The target is the FeS cluster biogenesis domain-containing protein from Buchnera aphidicola.

Target sequence: MTNITISCKAIQQIQKLMKKENKIGIKLGIKKSGCAGMKYYMKFIKAIDKNDVCLISNSNIIISAYSKHVLMLNGTKIDFEKEGLNYNFKFKNKKIKDFCGCGESFNI

Starting binder: GEVRLLRSPEQYERQYREVARRMRKLVRRIPSPEVREMYRELLRARRSGDLRELSYVNAQARAMILRRPELRRILRQ

Predicted complex (target, then binder):
């Protein structure tokens, strides 16, 4: 069972960005940071990869994930928060602490 | 508020029922071969008993609705 949560604020921002970019949703992943850590990321998608895992949500967006990363994504909370003058997506997971400060990335 | 992302057979079945209802409304309202074929694939996926296939086709049907604003307008009527 996969337990990933995403805030309503994050969903609203994703919907805004995907409408602007004519996308259908996002794909979640984990990649190695250059600082010897791990980094969460999301990318916007136009199509569903048959080999990836489709996650279920109560929103009108498609949320999928790389199959090899699903277990590592378990327990992750995704939010959209103000930091200084800007807003950013944040991935929080008690099993994976904040690393090197490289942040998350987006492919639009 | 938070939205929980879950992956279970019961949730795929609930998603199927919701999207099938939407697709049936679309089939009744517009003459689109693409919409009719997607609805048929959705029904086939459900009858197959294959949850991976159901999950995939459920998502494809939802993606069609998300891509096409005219379909969303019809569904709001």
């Amino acid at each position: 069972m996969t337990n990933i949560t995403i805030s309503c604020k994050a969903i609203q921002q994703i919907q805004k960005l995907m409408k602007k970019e004519n996308k259908i949703g996002i794909k979640l992943g984990i990649k190695k940071s250059g600082c010897a850590g791990m980094k969460y990321y999301m990318k916007f998608i136009k199509a569903i990869d048959k080999n990836d895992v489709c996650l279920i949500s109560n929103s009108n967006i498609i949320i999928s994930a790389y199959s090899k990363h699903v277990l590592m994504l378990n327990g992750t909370k995704i939010d959209f928060e103000k930091e200084g003058l800007n807003y950013n997506f944040k991935f929080k997971n008690k099993k994976i602490k904040d690393f090197c400060g490289c942040g998350e990335s987006f492919n639009i | 508020g938070e939205v929980r992302l879950l992956r279970s057979p019961e949730q795929y079945e609930r998603q199927y029922r919701e999207v099938a209802r939407r697709m049936r409304k679309l089939v009744r309202r517009i003459p689109s071969p693409e919409v009719r074929e997607m609805y048929r694939e959705l029904l086939r996926a459900r009858r197959s008993g294959d949850l991976r296939e159901l999950s995939y086709v459920n998502a494809q049907a939802r993606a069609m609705i998300l891509r096409r604003p005219e379909l969303r307008r019809i569904l709001r009527q």

All structures and binding outcomes here were computed, and none was tested experimentally.

## Mutant 1: E2Y/R67I

E2Y/R67I lowered predicted affinity relative to the starting design. Binder Glu2, on the strand, had only grazed the target, while Arg67, in the third helix, had packed against target Ile24 and hydrogen-bonded to the Lys46 backbone. Isoleucine's side chain cannot make that bond, but the mutant had no reliable pose to reveal the cause.

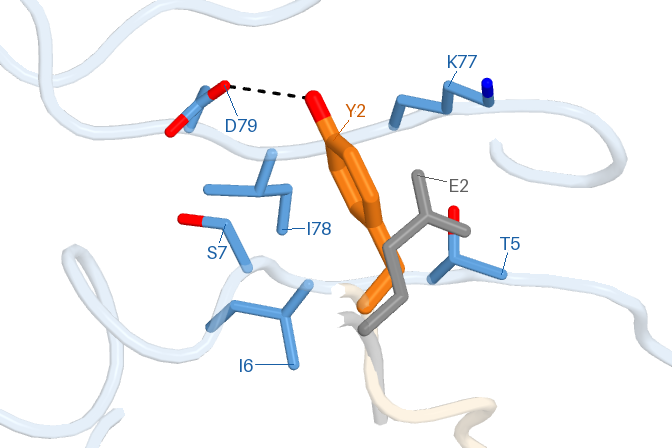
E2Y near target Thr5, Ser7 and Lys77, with the old side chain gray, the new one orange and target residues blue. Here and below, any dashes link polar atoms that lie close in one sampled model; the text counts only contacts that most of the models share.

## Mutant 2: L66I

With L66I, predicted affinity was much higher, and this became the working design. In the third helix, Leu66 had rested against target Ile24, Asn60 and Ile62. Isoleucine kept those and added Ile61, while binder Ala59 reached target Ile48. Branching closer to the backbone probably suited this largely hydrophobic patch.

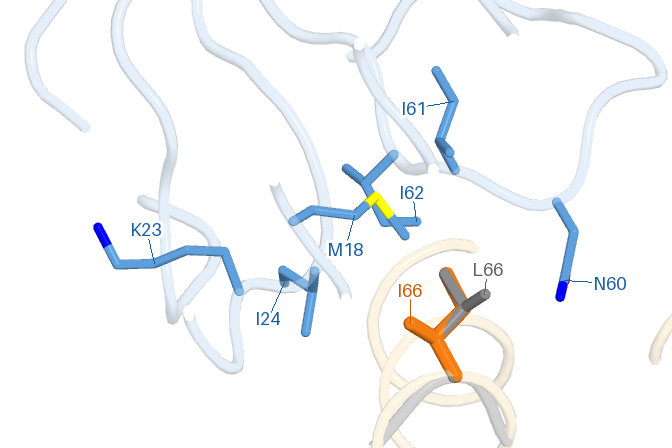
L66I among target Ile24, Asn60, Ile61 and Ile62.

## Mutant 3: V3H

V3H left predicted affinity about level and was not kept. Like valine, histidine paired backbone to backbone with target Ile6 and touched Ile11. Its extra contact with Cys8 brought no evident benefit.

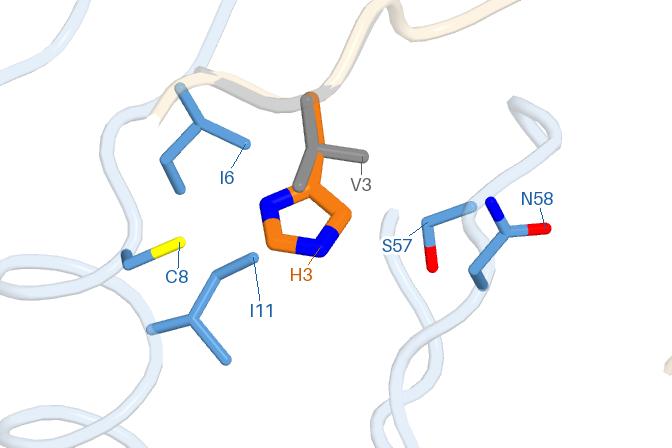
V3H beside target Ile6, Cys8 and Ile11.

## Mutant 4: E53P

Predicted affinity fell sharply with E53P. Binder Glu53 had only brushed target Lys50, and the mutant could not be placed with confidence. Proline lacks the backbone hydrogen-bond donor that helices rely on, so it may have distorted the third helix.

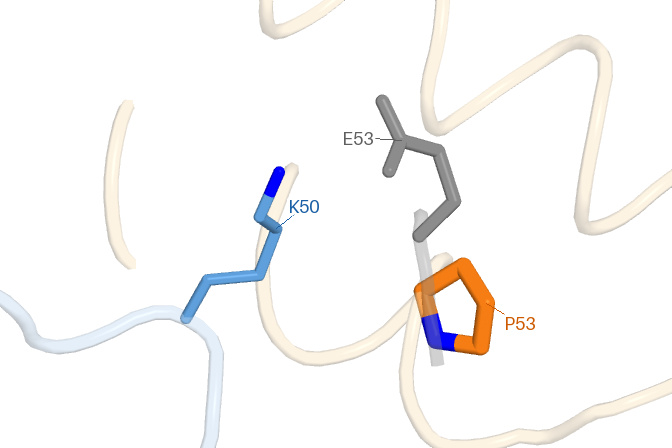
E53P near target Lys50.

## Mutant 5: L5N/E53Y

L5N/E53Y gave far lower predicted affinity. Binder Leu5 had nestled among target Ile4, Ile6, Leu55, Ser57 and Ile63. Asparagine touched only Thr2 and Leu55, its backbone bond moved from Ile4 to Thr2, and the strand lost its bonds to target Ile6 and Cys8. Tyr53 found no stable partner. A polar group in Leu5's greasy site was the likelier culprit.

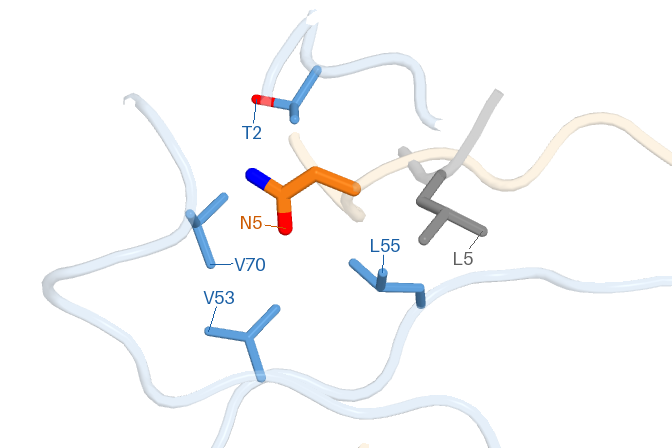
L5N near target Thr2 and Leu55, with the old binder laid onto the new pose.

## Mutant 6: L6E/I66L

Combining L6E with I66L lowered predicted affinity. In the loop after the strand, Glu6 preserved the backbone bond to target Ile56, though binder Arg4 lost its bond to Asn3. Leu66 gave up target Asn60 and Ile61, consistent with the earlier preference for isoleucine.

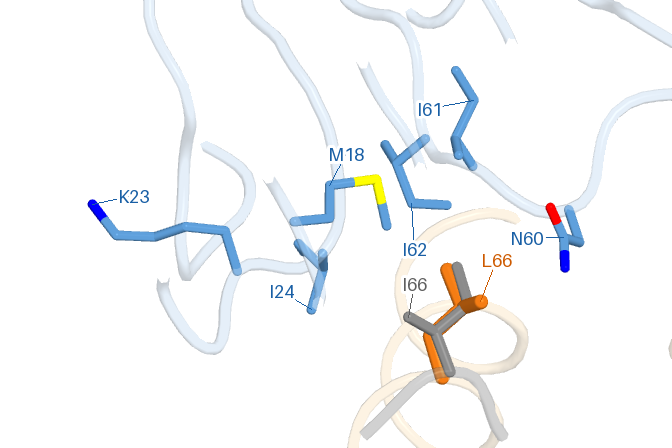
I66L among target Ile24, Asn60, Ile61 and Ile62.

## Mutant 7: L5T/L6A

For L5T/L6A, predicted affinity was much lower. Thr5 still held target Ile4 and Leu55 but no longer reached Ile6, Ser57 or Ile63. Ala6 lost the backbone bond to target Ile56, and binder Tyr12 let go of Cys54 and Ile56. Threonine was probably too small and polar for the site, although both edits may have contributed.

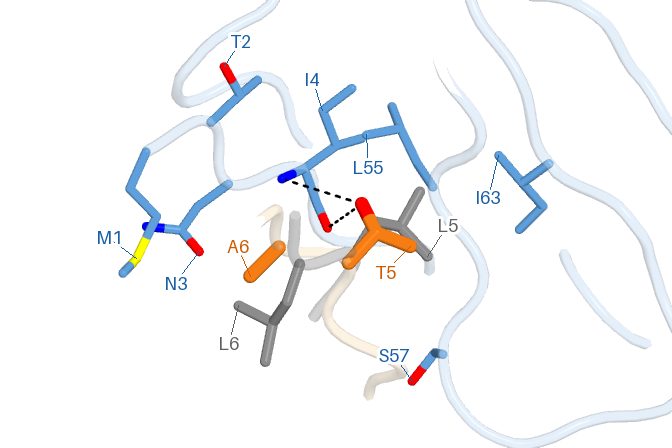
L5T/L6A near target Asn3, Ile4, Leu55 and Ile63.

## Mutant 8: R52K/R62F

R52K/R62F raised predicted affinity and became the working design. Binder position 52 remained marginal, skimming target Lys50. Arg62 had bonded to the target backbone at Ser59 and Ile61, whereas Phe62 lay against Ser57, Asn58 and Ser59. Binder Arg22 gained a bond to Ser59, and Ile66 packed there too. Closer packing on this turn plausibly outweighed the lost hydrogen bonds, including those from binder Leu6 and Tyr12.

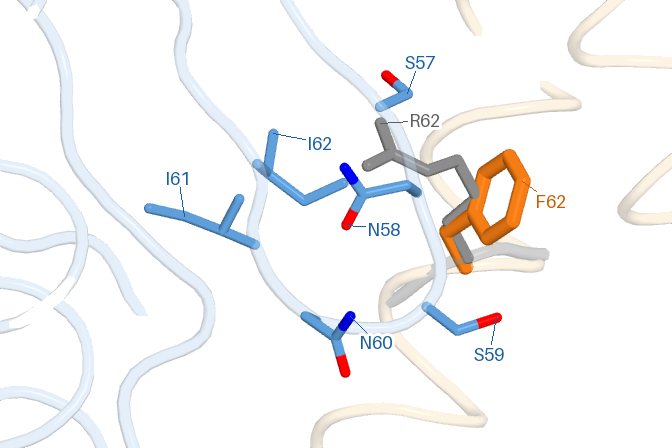
R62F beside target Ser57, Asn58 and Ser59.

## Mutant 9: E2N/R67Y

A steep drop in predicted affinity followed E2N/R67Y. In the working design, Glu2 formed a salt bridge with target Lys77, and Arg67 bonded to the Lys46 backbone. Both charges were removed, but with no trustworthy pose, neither edit could be singled out.

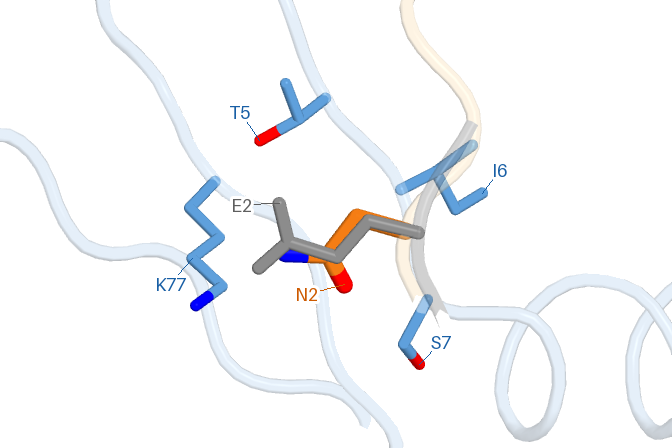
E2N near target Thr5, Ser7 and Lys77.

## Mutant 10: L6N/Q15E

Predicted affinity rose with L6N/Q15E, and both edits were carried forward. Binder Leu6 had leaned on target Asn3; Asn6 instead made a backbone bond with Leu55. In the first helix, Gln15 had scarcely reached target Ser57, but Glu15 packed against it and bonded to its backbone. Binder Tyr12 also regained its bond to Cys54. Together, the edits seemed to fasten this target strand more securely.

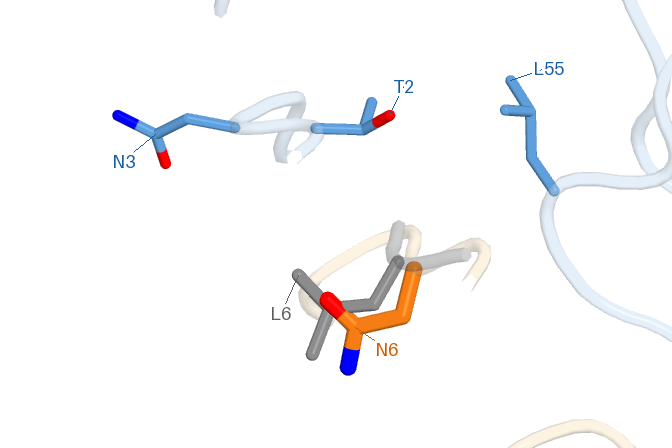
L6N near target Thr2, Asn3 and Leu55.

## Mutant 11: K52R/I66R

K52R/I66R made predicted affinity much lower. Arg52 bonded to the backbone of target Asn51, and Arg66 to that of Ser59 and Asn60. However, position 66 stopped packing against target Ile61 and Ile62, and binder Asn6 lost its bond to Leu55. The new polar contacts were probably a poor trade for hydrophobic fit.

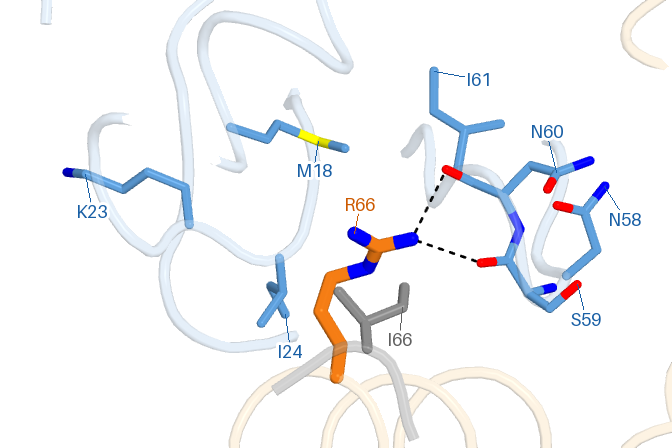
I66R among target Ile24, Ser59, Asn60 and Ile61.

## Mutant 12: R22N/A59L

The R22N/A59L mutant had far lower predicted affinity. Asn22, in the first helix, retained the bond to target Ser59, and Leu59, in the third, extended from target Ile48 to Cys54 and Ile62. Those contacts alone did not explain the decline. Elsewhere, binder Arg7 shifted from target Val53 to Cys54 and Leu55, while Asn6 and Tyr12 lost their bonds to that strand.

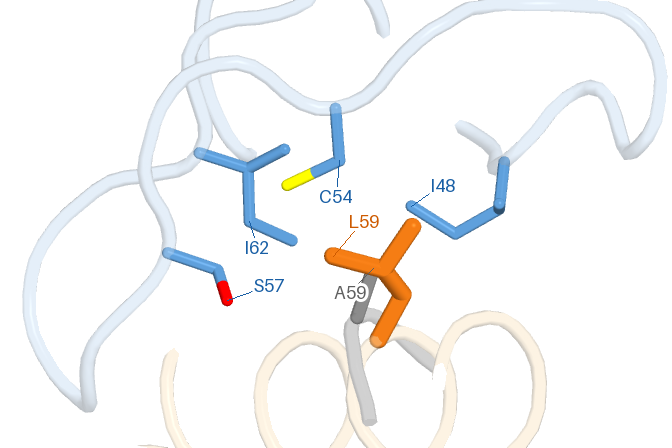
A59L among target Ile48, Cys54 and Ile62.

## Mutant 13: V3I/Q60L

Predicted affinity was essentially unchanged by V3I/Q60L, so the working design stayed. Binder Ile3 reproduced valine's contacts with target Ile6 and Ile11. Leu60 packed against target Ile48, which glutamine had only grazed, with no apparent payoff.

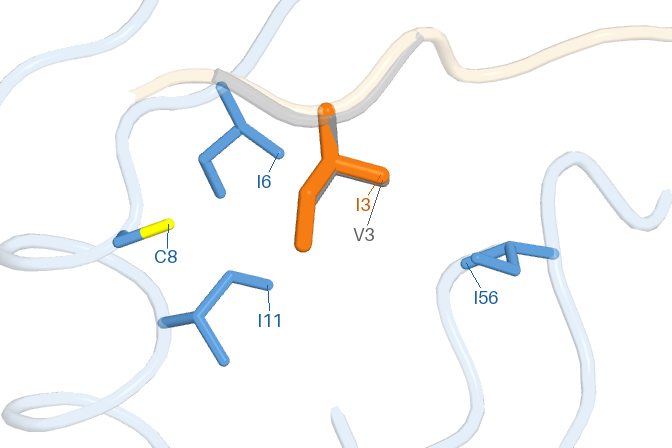
V3I beside target Ile6, Cys8 and Ile11.

## Mutant 14: F62H

On its own, F62H lowered predicted affinity. Histidine still covered target Ser57, Asn58 and Ser59 and added a hydrogen bond to Ser57, but binder Tyr12 lost its bond to Cys54. The larger, less polar phenylalanine ring apparently suited this spot better.

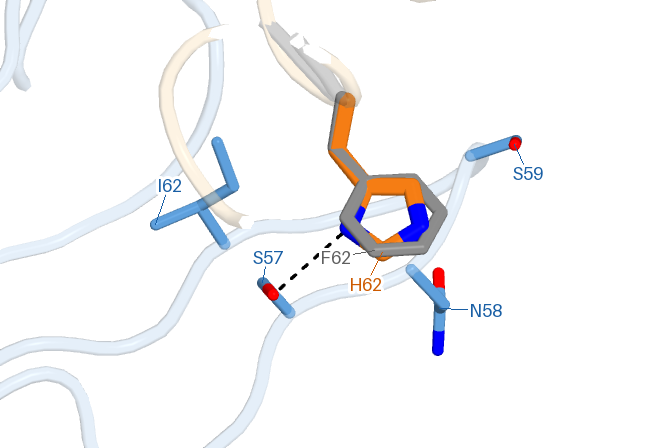
F62H beside target Ser57, Asn58 and Ser59.

## Mutant 15: N6W/A59D

With N6W/A59D, predicted affinity dropped a long way. Trp6 kept the backbone bond to target Leu55. Asp59 left target Ile48 to touch Cys54 and bond to Ser57, placing a charge near hydrophobic residues, which may have been costly. Binder Arg7 again shifted onto Cys54 and Leu55, and Gln11 and Tyr12 lost their bonds there.

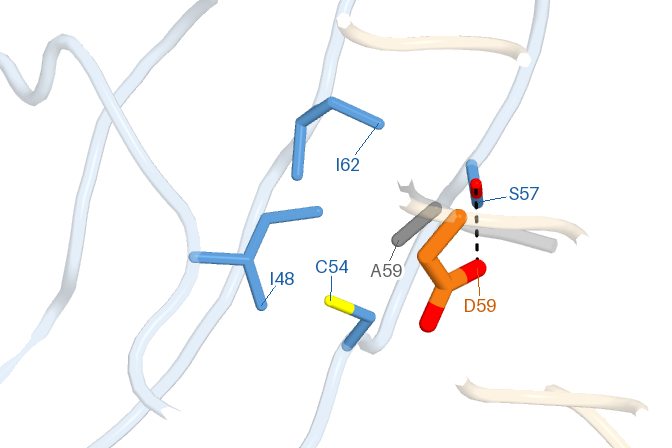
A59D among target Ile48, Cys54, Ser57 and Ile62.

## Mutant 16: R4S/Y56K

R4S/Y56K resulted in lower predicted affinity. On the strand, Ser4 lost arginine's hydrogen bond to target Asn3. In the third helix, Tyr56 had spread across target Ile48, Asp49 and Lys50, whereas lysine only bonded to the Lys50 backbone. Either loss could have mattered, as could that of binder Asn6's bond to Leu55.

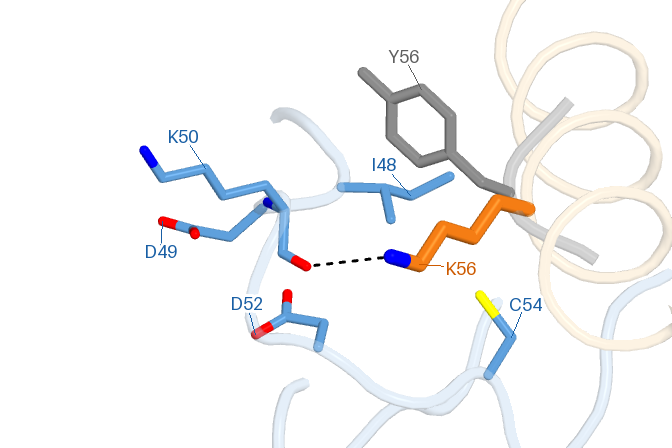
Y56K near target Ile48, Asp49 and Lys50.

## Mutant 17: E15R/F62S

Predicted affinity was lower for E15R/F62S. Arg15 abandoned target Ser57 for the Leu55 backbone, and the small Ser62 touched Ser57 and Asn58 but missed Ser59. Binder Asn6, Gln11 and Tyr12 all lost bonds to the target backbone, suggesting a looser hold on that strand.

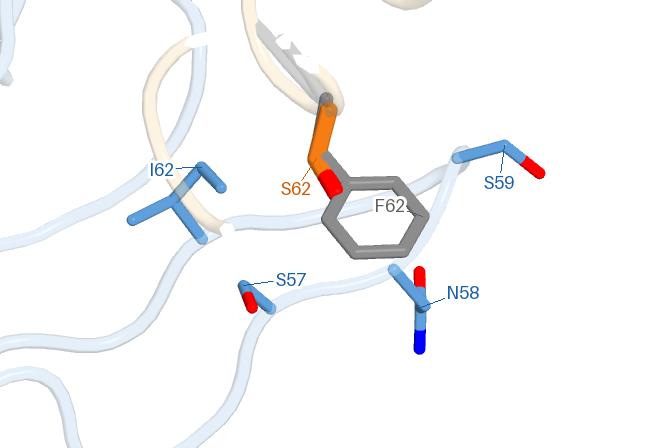
F62S beside target Ser57, Asn58 and Ser59.

## Mutant 18: R4A/R67F

R4A/R67F brought predicted affinity down. Ala4 could not keep the bond to target Asn3. Phe67 packed against target Asn22, Ile24 and Lys46 but gave up the bond to the Lys46 backbone, and binder Asn6 lost its bond to Leu55. The added packing apparently did not compensate.

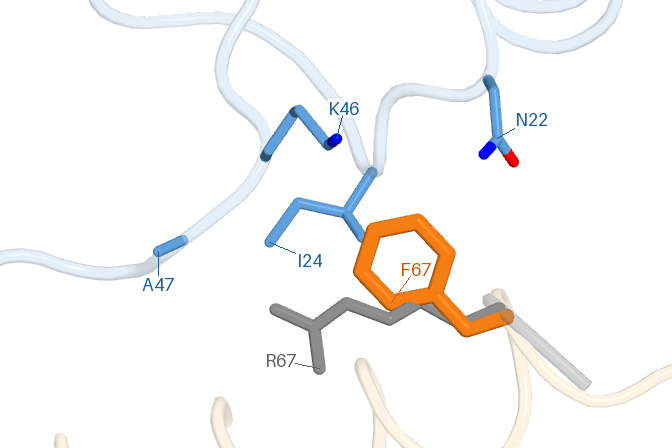
R67F near target Asn22, Ile24 and Lys46.

## Mutant 19: R7A/A59M

With R7A/A59M, predicted affinity was higher, making this the working design. In the loop, Ala7 traded arginine's packing on target Val53 for a backbone bond to Thr2. Met59 extended from target Ile48 to Cys54 and Ile62, and binder Phe62 now reached Ile62 too. Leucine had touched the same residues in mutant 12, but here binder Asn6 and Tyr12 kept their bonds. Methionine's flexibility, the removal of Arg7 or the retention of Arg22 could explain the difference.

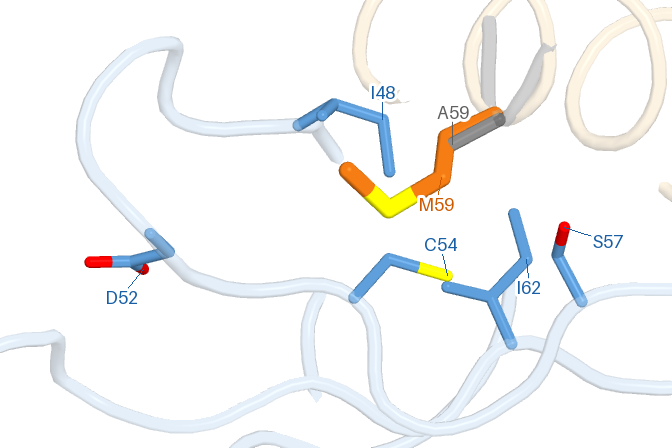
A59M among target Ile48, Cys54 and Ile62.

## What the target wants from a binder

The best design was mutant 19, carrying L6N/R7A/Q15E/R52K/A59M/R62F/L66I. It had a confidently modelled interface and far higher predicted affinity than the start.

Final binder: GEVRLNASPEQYEREYREVARRMRKLVRRIPSPEVREMYRELLRARRSGDLKELSYVNMQAFAMIIRRPELRRILRQ

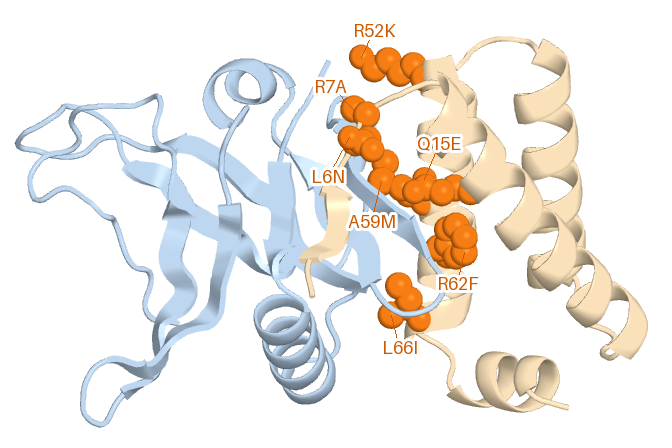
The final complex, with the target pale blue, the binder pale orange and side chains that differ from the start as orange spheres.

The predictions favor a binder strand that pairs through Gly1, Val3 and Leu5 with the backbone of target Cys8, Ile6 and Ile4. Position 3 tolerates histidine or isoleucine, while position 5 seems to need a sizeable hydrophobic side chain. Binder Asn6, Gln11, Tyr12 and Glu15 supply hydrogen bonds along the target strand from Cys54 to Ser57, and Arg22 adds one to Ser59.

On the third helix, the predictions favor nonpolar packing: Tyr56 over the target's Ile48 loop, Met59 (introduced with Ala7) between target Ile48 and Ile62, Phe62 on the Ser57 to Ser59 turn, and Ile66 against target Ile24, Ile61 and Ile62. Single edits support only the last two directly.

The predictions argue against proline at binder position 53, polar side chains at 5 and 62, and charges at 59 and 66. Replacing Glu2, Arg4 or Arg67 also looks risky, although each was only changed alongside another residue.